The starting design is a 117-residue nanobody against the response regulator MprA from Calidithermus. It sits on a mostly helical face of the target, using all three CDR loops.

Target: MALILVVDDEASIRSFLRRTLSLYGHEVMVGETGLQAVEITAERCPDLMILDYNLPGLDGLEVLEAVARRCPSHKVLMLTGREDHEVEDRAVALGVGAFVQKPIDLNRLIALVDALLESP

Starting nanobody: QVQLVESGGGLVQSGDSLRLSCTASGRTIGIFMMGWYRQAPGKRRELVADIDILGSTDYADSVKGRFTISRDNTKDTVYLQMNSLKPEDTAVYYCNAFDGEIMQNYWGKGTQVTVSS

Folding the sequences together gives this model.
Amino acid sequence: MALILVVDDEASIRSFLRRTLSLYGHEVMVGETGLQAVEITAERCPDLMILDYNLPGLDGLEVLEAVARRCPSHKVLMLTGREDHEVEDRAVALGVGAFVQKPIDLNRLIALVDALLESP
Amino acid sequence: QVQLVESGGGLVQSGDSLRLSCTASGRTIGIFMMGWYRQAPGKRRELVADIDILGSTDYADSVKGRFTISRDNTKDTVYLQMNSLKPEDTAVYYCNAFDGEIMQNYWGKGTQVTVSS
Repeated sequence: MALILVVDDEASIRSFLRRTLSLYGHEVMVGETGLQAVEITAERCPDLMILDYNLPGLDGLEVLEAVARRCPSHKVLMLTGREDHEVEDRAVALGVGAFVQKPIDLNRLIALVDALLESP
Repeated sequence: QVQLVESGGGLVQSGDSLRLSCTASGRTIGIFMMGWYRQAPGKRRELVADIDILGSTDYADSVKGRFTISRDNTKDTVYLQMNSLKPEDTAVYYCNAFDGEIMQNYWGKGTQVTVSS
């Protein structure tokens, strides 16, 4: 059981991931903006954040940087709908646990979630 | 590929009801999370209601108690029953199918709902 924060501005993604990860036995929080992600993590640090880059307000890299200082033990899976090697390079430099482009196979997503949650 | 065709929109008076239908072709809807979204002029598209493959539903606060989403997988059709319509419900309503296996959206072209006071 883990506490997972899903941050994505697409309601279908948030709804699907909340429902699916809850069926796998996790507690799931959701946010639709980068500012919401920062506010939520100010109150509770997740074990894993599934984070979209393209967010209104603060983008995913800004969120990653802000949350890493506050929640040093959390893991991050960055999930994005676009190819952007500069974003990927910056995410890796900021210590993201995995960077994945949508669409992604659900089984692969769950495997990445499990791997990140098991890592020290 | 899946094609989604909405129907049932129109011009109605405040307090009236409408029922929207969305019929899928190309793929069965049984493996999709289905949803209704709406977009008013100058605003972002917003979720109205969705229903997952197990039949569990969720609603925007602004429509709870007035709107009901349902699905009939044997007809590859999803419905939105809209009761007690208000002028603020005026929007283009879009059907959505979400393939959770690859996290991919499919969208209909939308149907206009206009509610006059």

Numbering runs sequentially along each chain, without an antibody scheme. The binder's Asp50 and Asp52 form salt bridges with target Arg19, and its Asp58 with target Arg18. Binder Met33 and Phe98 rest against target Ser12 and Phe16, while binder Met103 meets target Leu17 and Leu109. All structures and binding outcomes here are computed predictions, not measurements.

## Round 1

Problem: Would M33L, E101G and M103W together mature affinity?

Solution: Yes, predicted affinity rises, making this the current lead. In CDR3, Trp103 spreads its broad ring across target Ile13, Phe16, Leu17, Leu79, Lys102, Pro103 and Ile104, a largely hydrophobic patch that methionine mostly misses. E101G gives up a backbone hydrogen bond to target Leu106 but removes a negative charge beside target Asp105. In CDR1, Leu33 reaches target Ser15 and Arg19. Any of these may help.

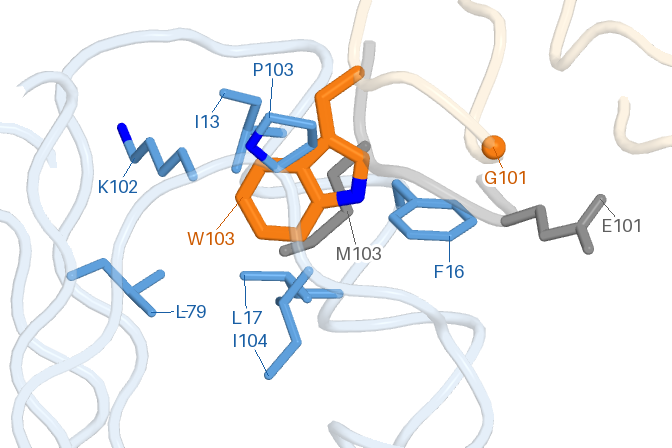
M103W and E101G, with old side chains gray, new ones orange, and target residues including Phe16, Leu79 and Ile104 blue. The close-ups each come from a single predicted structure, whose polar contacts are dashed; the discussion ignores those that don't recur across predictions.

## Round 2

Problem: Are L54F and I102T likely to make the binder stickier?

Solution: Yes, it is predicted to be stickier, and both substitutions carry forward. In CDR2, Phe54 grazes target Leu23, whereas leucine has no stable contact. Binder position 102 only brushes target Pro103 either way. Such faint contacts leave the gain largely unexplained.

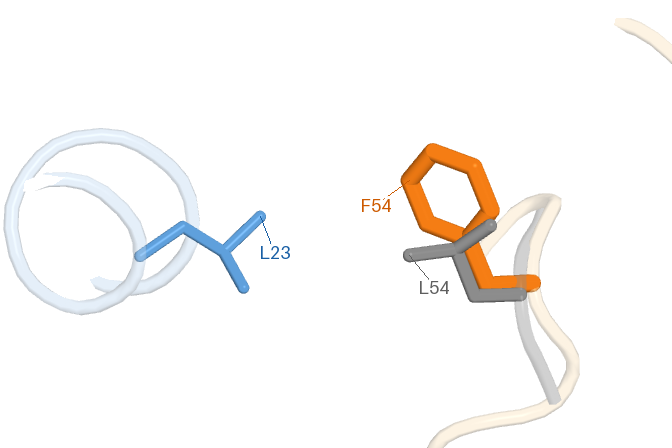
L54F beside target Leu23.

## Round 3

Problem: What do L33V and G100S do to affinity?

Solution: They sharply reduce predicted affinity, so the current lead stays. Binder Ser100 settles against target Phe16, but Val33 loses leucine's hold on target Ser15, Phe16 and Arg19. Valine is probably too short to reach the helix.

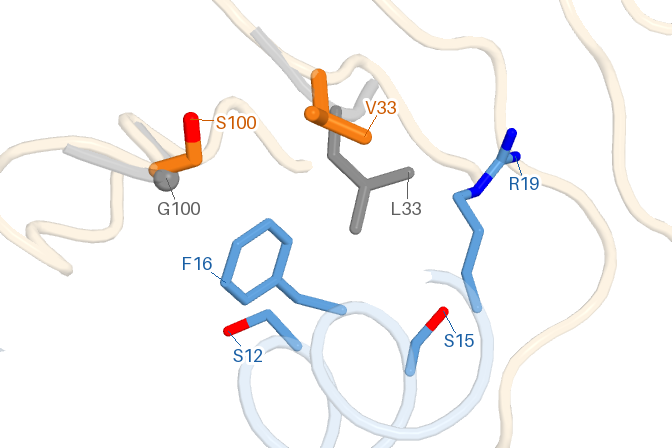
L33V and G100S with target Ser12, Ser15, Phe16 and Arg19.

## Round 4

Problem: Would I51R, S56D and T57D count as affinity-maturing?

Solution: No, they erode predicted affinity. These CDR2 positions keep their light or backbone contacts with target Arg19, while binder Asp58 loses a salt bridge to it. The added acids form no bridge of their own, so they may disturb the loop without compensation.

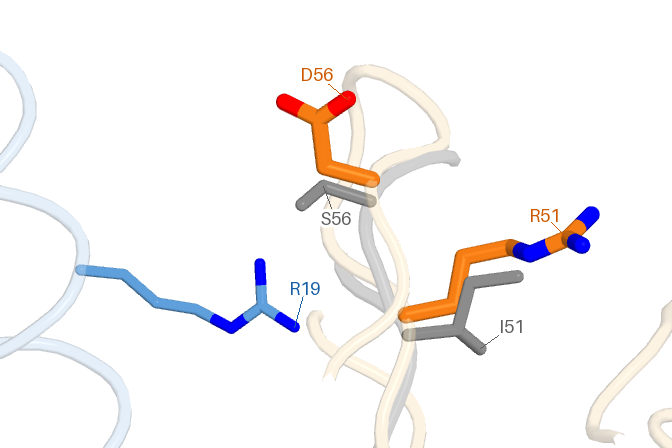
S56D and I51R around target Arg19.

## Round 5

Problem: Should F54E with T102K make the binder stickier?

Solution: No, it is predicted to be far less sticky. Binder Glu54 loses touch with target Leu23, and binder Lys102, like threonine, merely skims target Pro103. The binder's Asp52 and Trp103 also lose some packing. Charges may suit these nonpolar neighbours poorly.

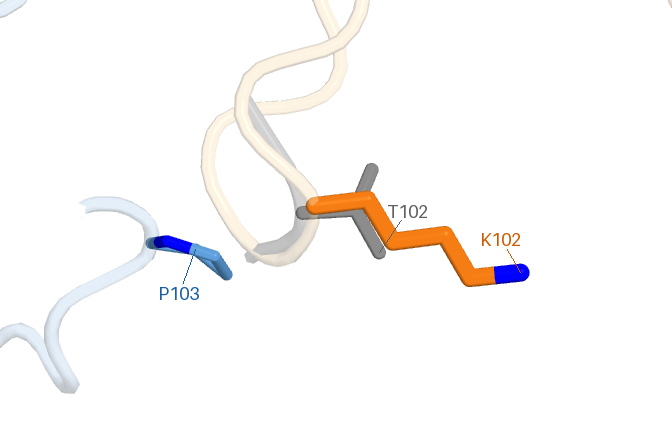
T102K beside target Pro103.

## Round 6

Problem: How do D52N and S56R affect affinity?

Solution: Predicted affinity falls steeply, and no reliable pose emerges. In the current lead, Asp52's carboxylate and Ser56's backbone both hold target Arg19. Removing a negative charge and adding a positive one plausibly makes CDR2 inhospitable to that arginine.

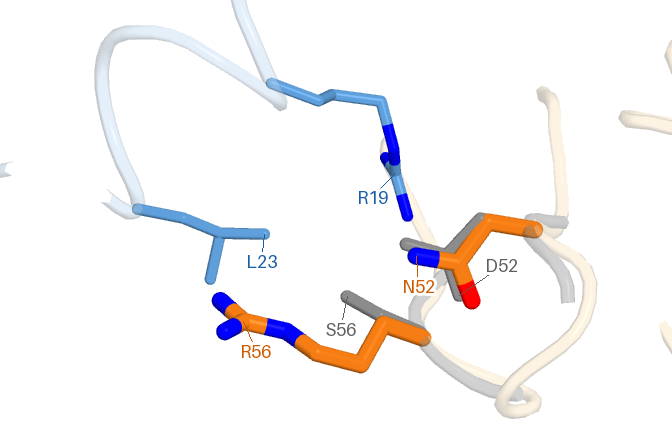
D52N and S56R with target Arg19 and Leu23.

## Round 7

Problem: Would I29S with T57P be an affinity-maturing change?

Solution: Yes, modelled affinity improves, and this becomes the current lead. Binder position 29 still has no stable contact, and position 57 still just grazes target Arg19. Elsewhere, binder Phe32 now lies against target Phe16, Arg19 and Thr20, although binder Asp58 loses its bridge to Arg19. The benefit may be indirect, through loop shape.

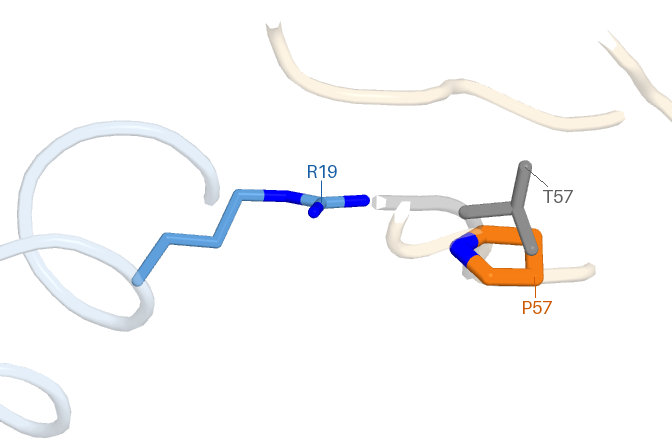
T57P near target Arg19.

## Round 8

Problem: Are F98V and N105H likely to give a stickier binder?

Solution: No, predicted binding is far weaker, with no trustworthy pose. The current lead's Phe98 covers target Ser12, Ile13 and Phe16, and its Asn105 hydrogen-bonds to that serine. Replacing both probably undermines CDR3's footing on the helix.

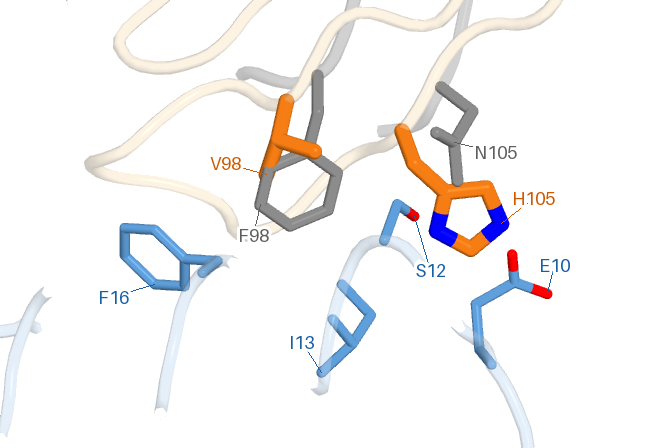
F98V and N105H with target Glu10, Ser12, Ile13 and Phe16.

## Round 9

Problem: What happens to affinity with D52T and N105H?

Solution: It is predicted to drop sharply. Binder Thr52 still touches target Arg19 but cannot form aspartate's salt bridge. Binder His105 only brushes target Glu10 and Ser12, without asparagine's hydrogen bond. Either missing polar interaction could matter.

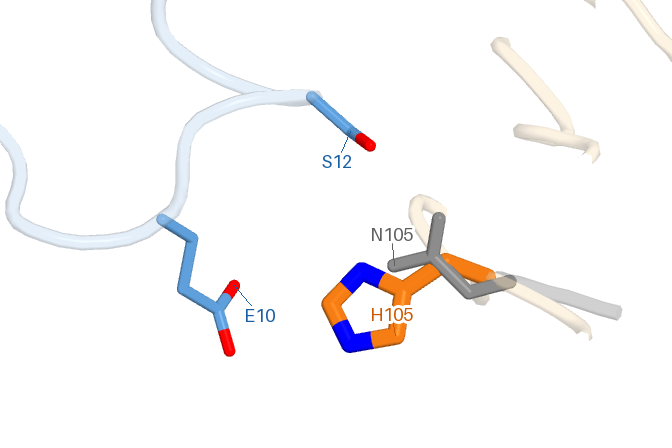
N105H near target Glu10 and Ser12.

## Round 10

Problem: Would L33F, D52E and N105L mature affinity?

Solution: No, they badly erode predicted affinity. Binder Glu52 keeps the salt bridge to target Arg19, but Phe33 loses contact with that arginine, and Leu105 cannot hydrogen-bond to target Ser12 as asparagine does. Binder Asp50 also loses its bond to target Ser15, suggesting that the added bulk shifts the fit.

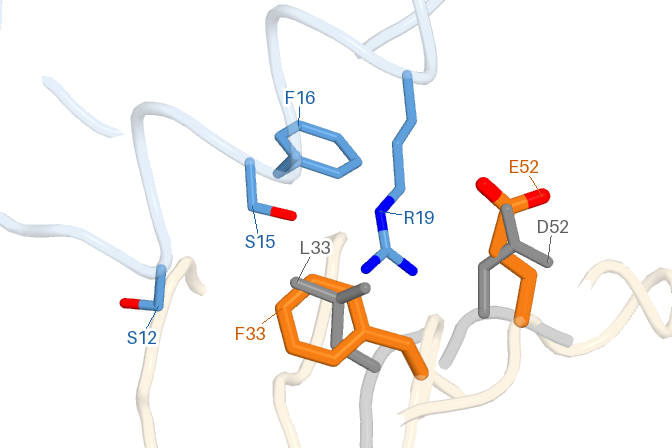
L33F and D52E with target Ser12, Ser15, Phe16 and Arg19.

## Round 11

Problem: Do S29I, T102R and W103L promise a stickier binder?

Solution: No, it is expected to be much less sticky. Of tryptophan's partners, binder Leu103 retains only target Phe16 and Ile104, while binder Arg102 makes only glancing contact. Binder Phe32 also loses its packing on the helix, possibly because position 29 reverts. Lost hydrophobic coverage is a likely cause.

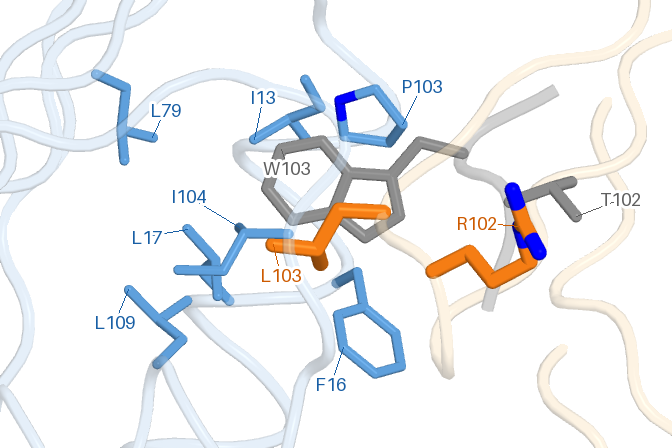
W103L and T102R with target residues including Ile13, Phe16, Leu79 and Ile104.

## Round 12

Problem: What do L33I, F54L and G100E do to affinity?

Solution: They reduce computed affinity. Binder Ile33 loses target Ser12, and Leu54 only grazes target Leu23, against which the current lead's Phe54 now rests. Binder Glu100 presses on target Phe16 more than glycine does, but a carboxylate is probably a poor partner for that ring.

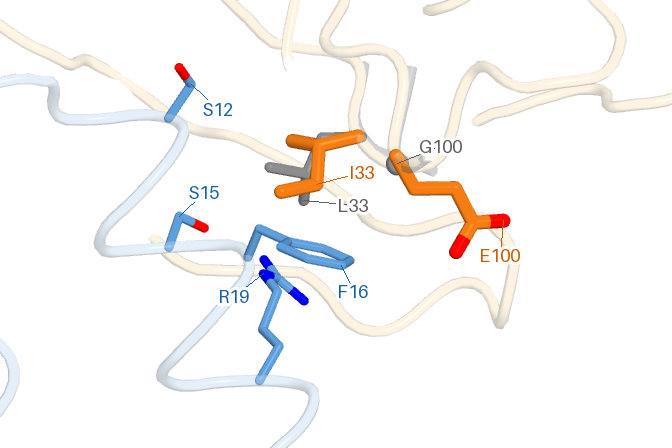
L33I and G100E with target Ser12, Ser15, Phe16 and Arg19.

## Round 13

Problem: Would I51T with D58N be considered affinity-maturing?

Solution: No, predicted affinity declines. Before and after, both binder positions lightly touch target Arg19, and position 58 also target Arg18, so contacts do not explain it. Neutralizing Asp58 may weaken longer-range attraction to these arginines.

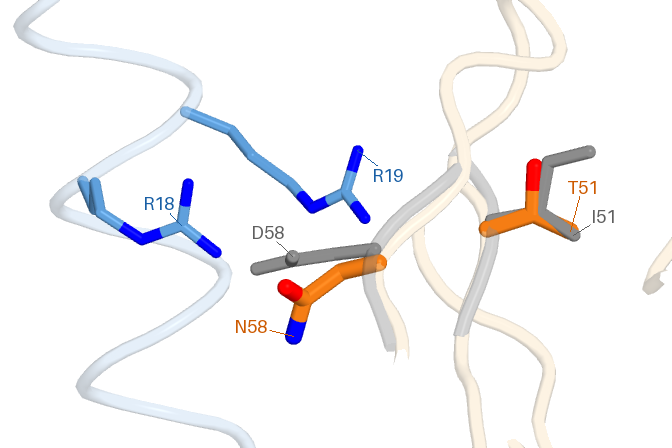
D58N and I51T near target Arg18 and Arg19.

## Round 14

Problem: Is the binder likely to be stickier with F98I and G101P?

Solution: No, modelled binding is far weaker. Binder Pro101 gains a backbone hydrogen bond with target Leu106, but Ile98 no longer reaches target Ile13, and binder Trp103 loses target Pro103. Losing the aromatic ring, stiffening CDR3, or both may be responsible.

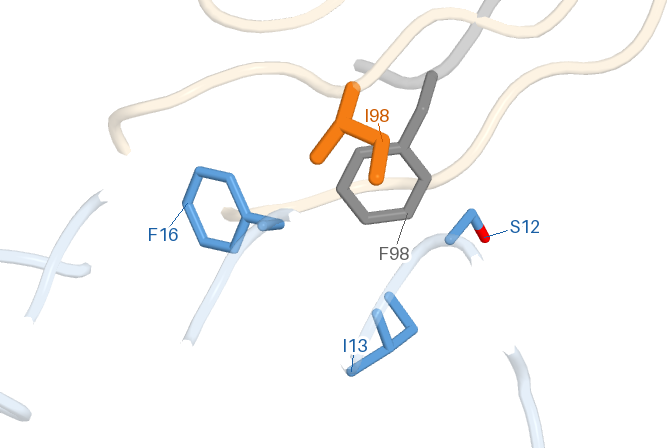
F98I with target Ser12, Ile13 and Phe16.

## Round 15

Problem: How does affinity respond to L33E and W103V?

Solution: Predicted affinity plunges, and the binder cannot be placed with confidence. Glutamate puts a charge where binder Leu33 meets target Phe16, and valine is presumably too small for the patch that binder Trp103 covers.

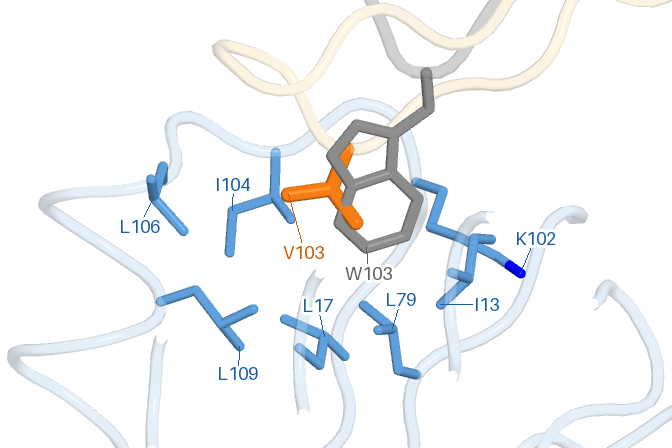
W103V with target residues including Ile13, Leu17, Leu79 and Ile104.

## Round 16

Problem: Would D50G, S56E and F98L mature affinity?

Solution: No, they severely erode predicted affinity. Binder Glu56 keeps the backbone bond to target Arg19, and Leu98 keeps phenylalanine's partners. Binder Gly50, however, gives up aspartate's hydrogen bonds to target Ser15 and Arg19 and its salt bridge, making it the likeliest cause.

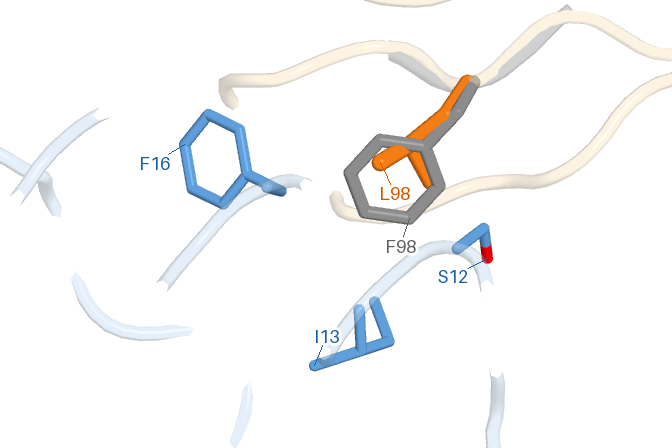
F98L with target Ser12, Ile13 and Phe16.

## Round 17

Problem: Are F32L and P57E likely to add stickiness?

Solution: No, the binder is predicted to be far less sticky. Its Leu32 only skims target Phe16, where phenylalanine spans target Phe16, Arg19 and Thr20. Its Glu57 forms no salt bridge with that arginine and may loosen a loop that proline restrains.

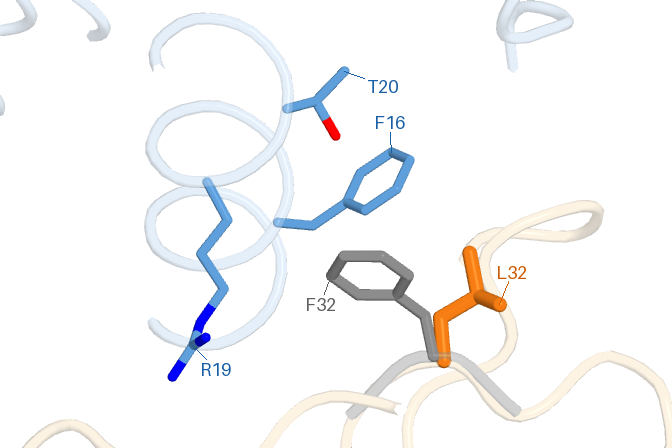
F32L with target Phe16, Arg19 and Thr20.

## Round 18

Problem: What do F32Y and S56G do to affinity?

Solution: They leave predicted affinity about the same, and the current lead stays. Binder Tyr32 loses target Arg19 but keeps a ring against target Phe16 and Thr20. Binder Gly56 preserves the bond to Arg19, which needs only the backbone.

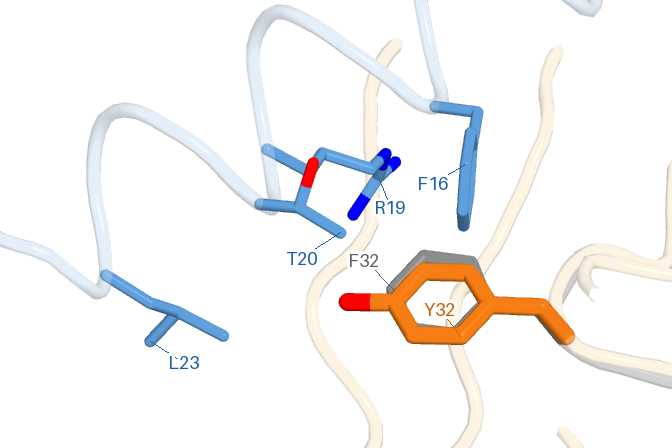
F32Y with target Phe16, Arg19, Thr20 and Leu23.

## Round 19

Problem: Would T102R with W103F be affinity-maturing?

Solution: No, it erodes predicted affinity. Binder Phe103 keeps most of tryptophan's partners but misses target Leu17, while binder Arg102, like threonine, only brushes target Pro103. The smaller ring or the added charge could account for the loss.

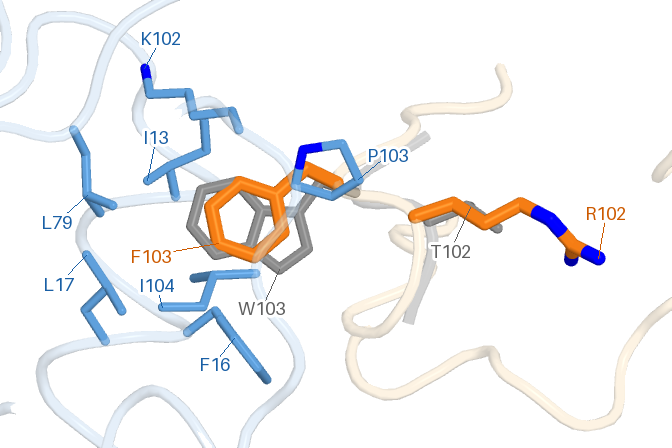
W103F and T102R with target residues including Phe16, Leu17 and Pro103.

## What MprA wants from a binder

The best design comes from round 7. It carries I29S, M33L, L54F, T57P, E101G, I102T and M103W, and is predicted to bind far better than the start.

Final nanobody: QVQLVESGGGLVQSGDSLRLSCTASGRTSGIFLMGWYRQAPGKRRELVADIDIFGSPDYADSVKGRFTISRDNTKDTVYLQMNSLKPEDTAVYYCNAFDGGTWQNYWGKGTQVTVSS

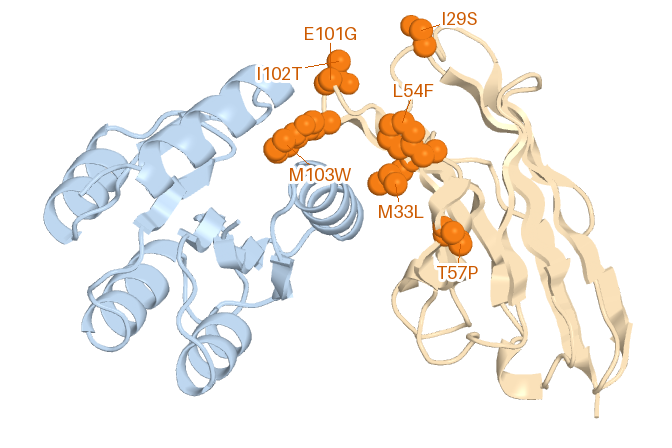
The final complex, with the target pale blue, the binder pale orange, and side chains that differ from the start as orange spheres.

Because substitutions always come in groups here, preferences at single positions are inferences. The predictions favor hydrophobic cover around target Phe16: the binder's Trp103 and Phe98, leucine at 33, and an aromatic ring at 32. Binder Phe54 extends that cover to target Leu23.

They also favor binder aspartates at 50 and 52 to pair with target Arg19, a backbone hydrogen bond to it from position 56, and binder Asn105 to bond with target Ser12. The binder's Ser29, Pro57 and Gly101 may help indirectly.

The predictions disfavor shrinking the hydrophobic side chains, neutralizing the CDR2 aspartates, and adding charges that find no partner, as at binder positions 54, 57, 100 and 102.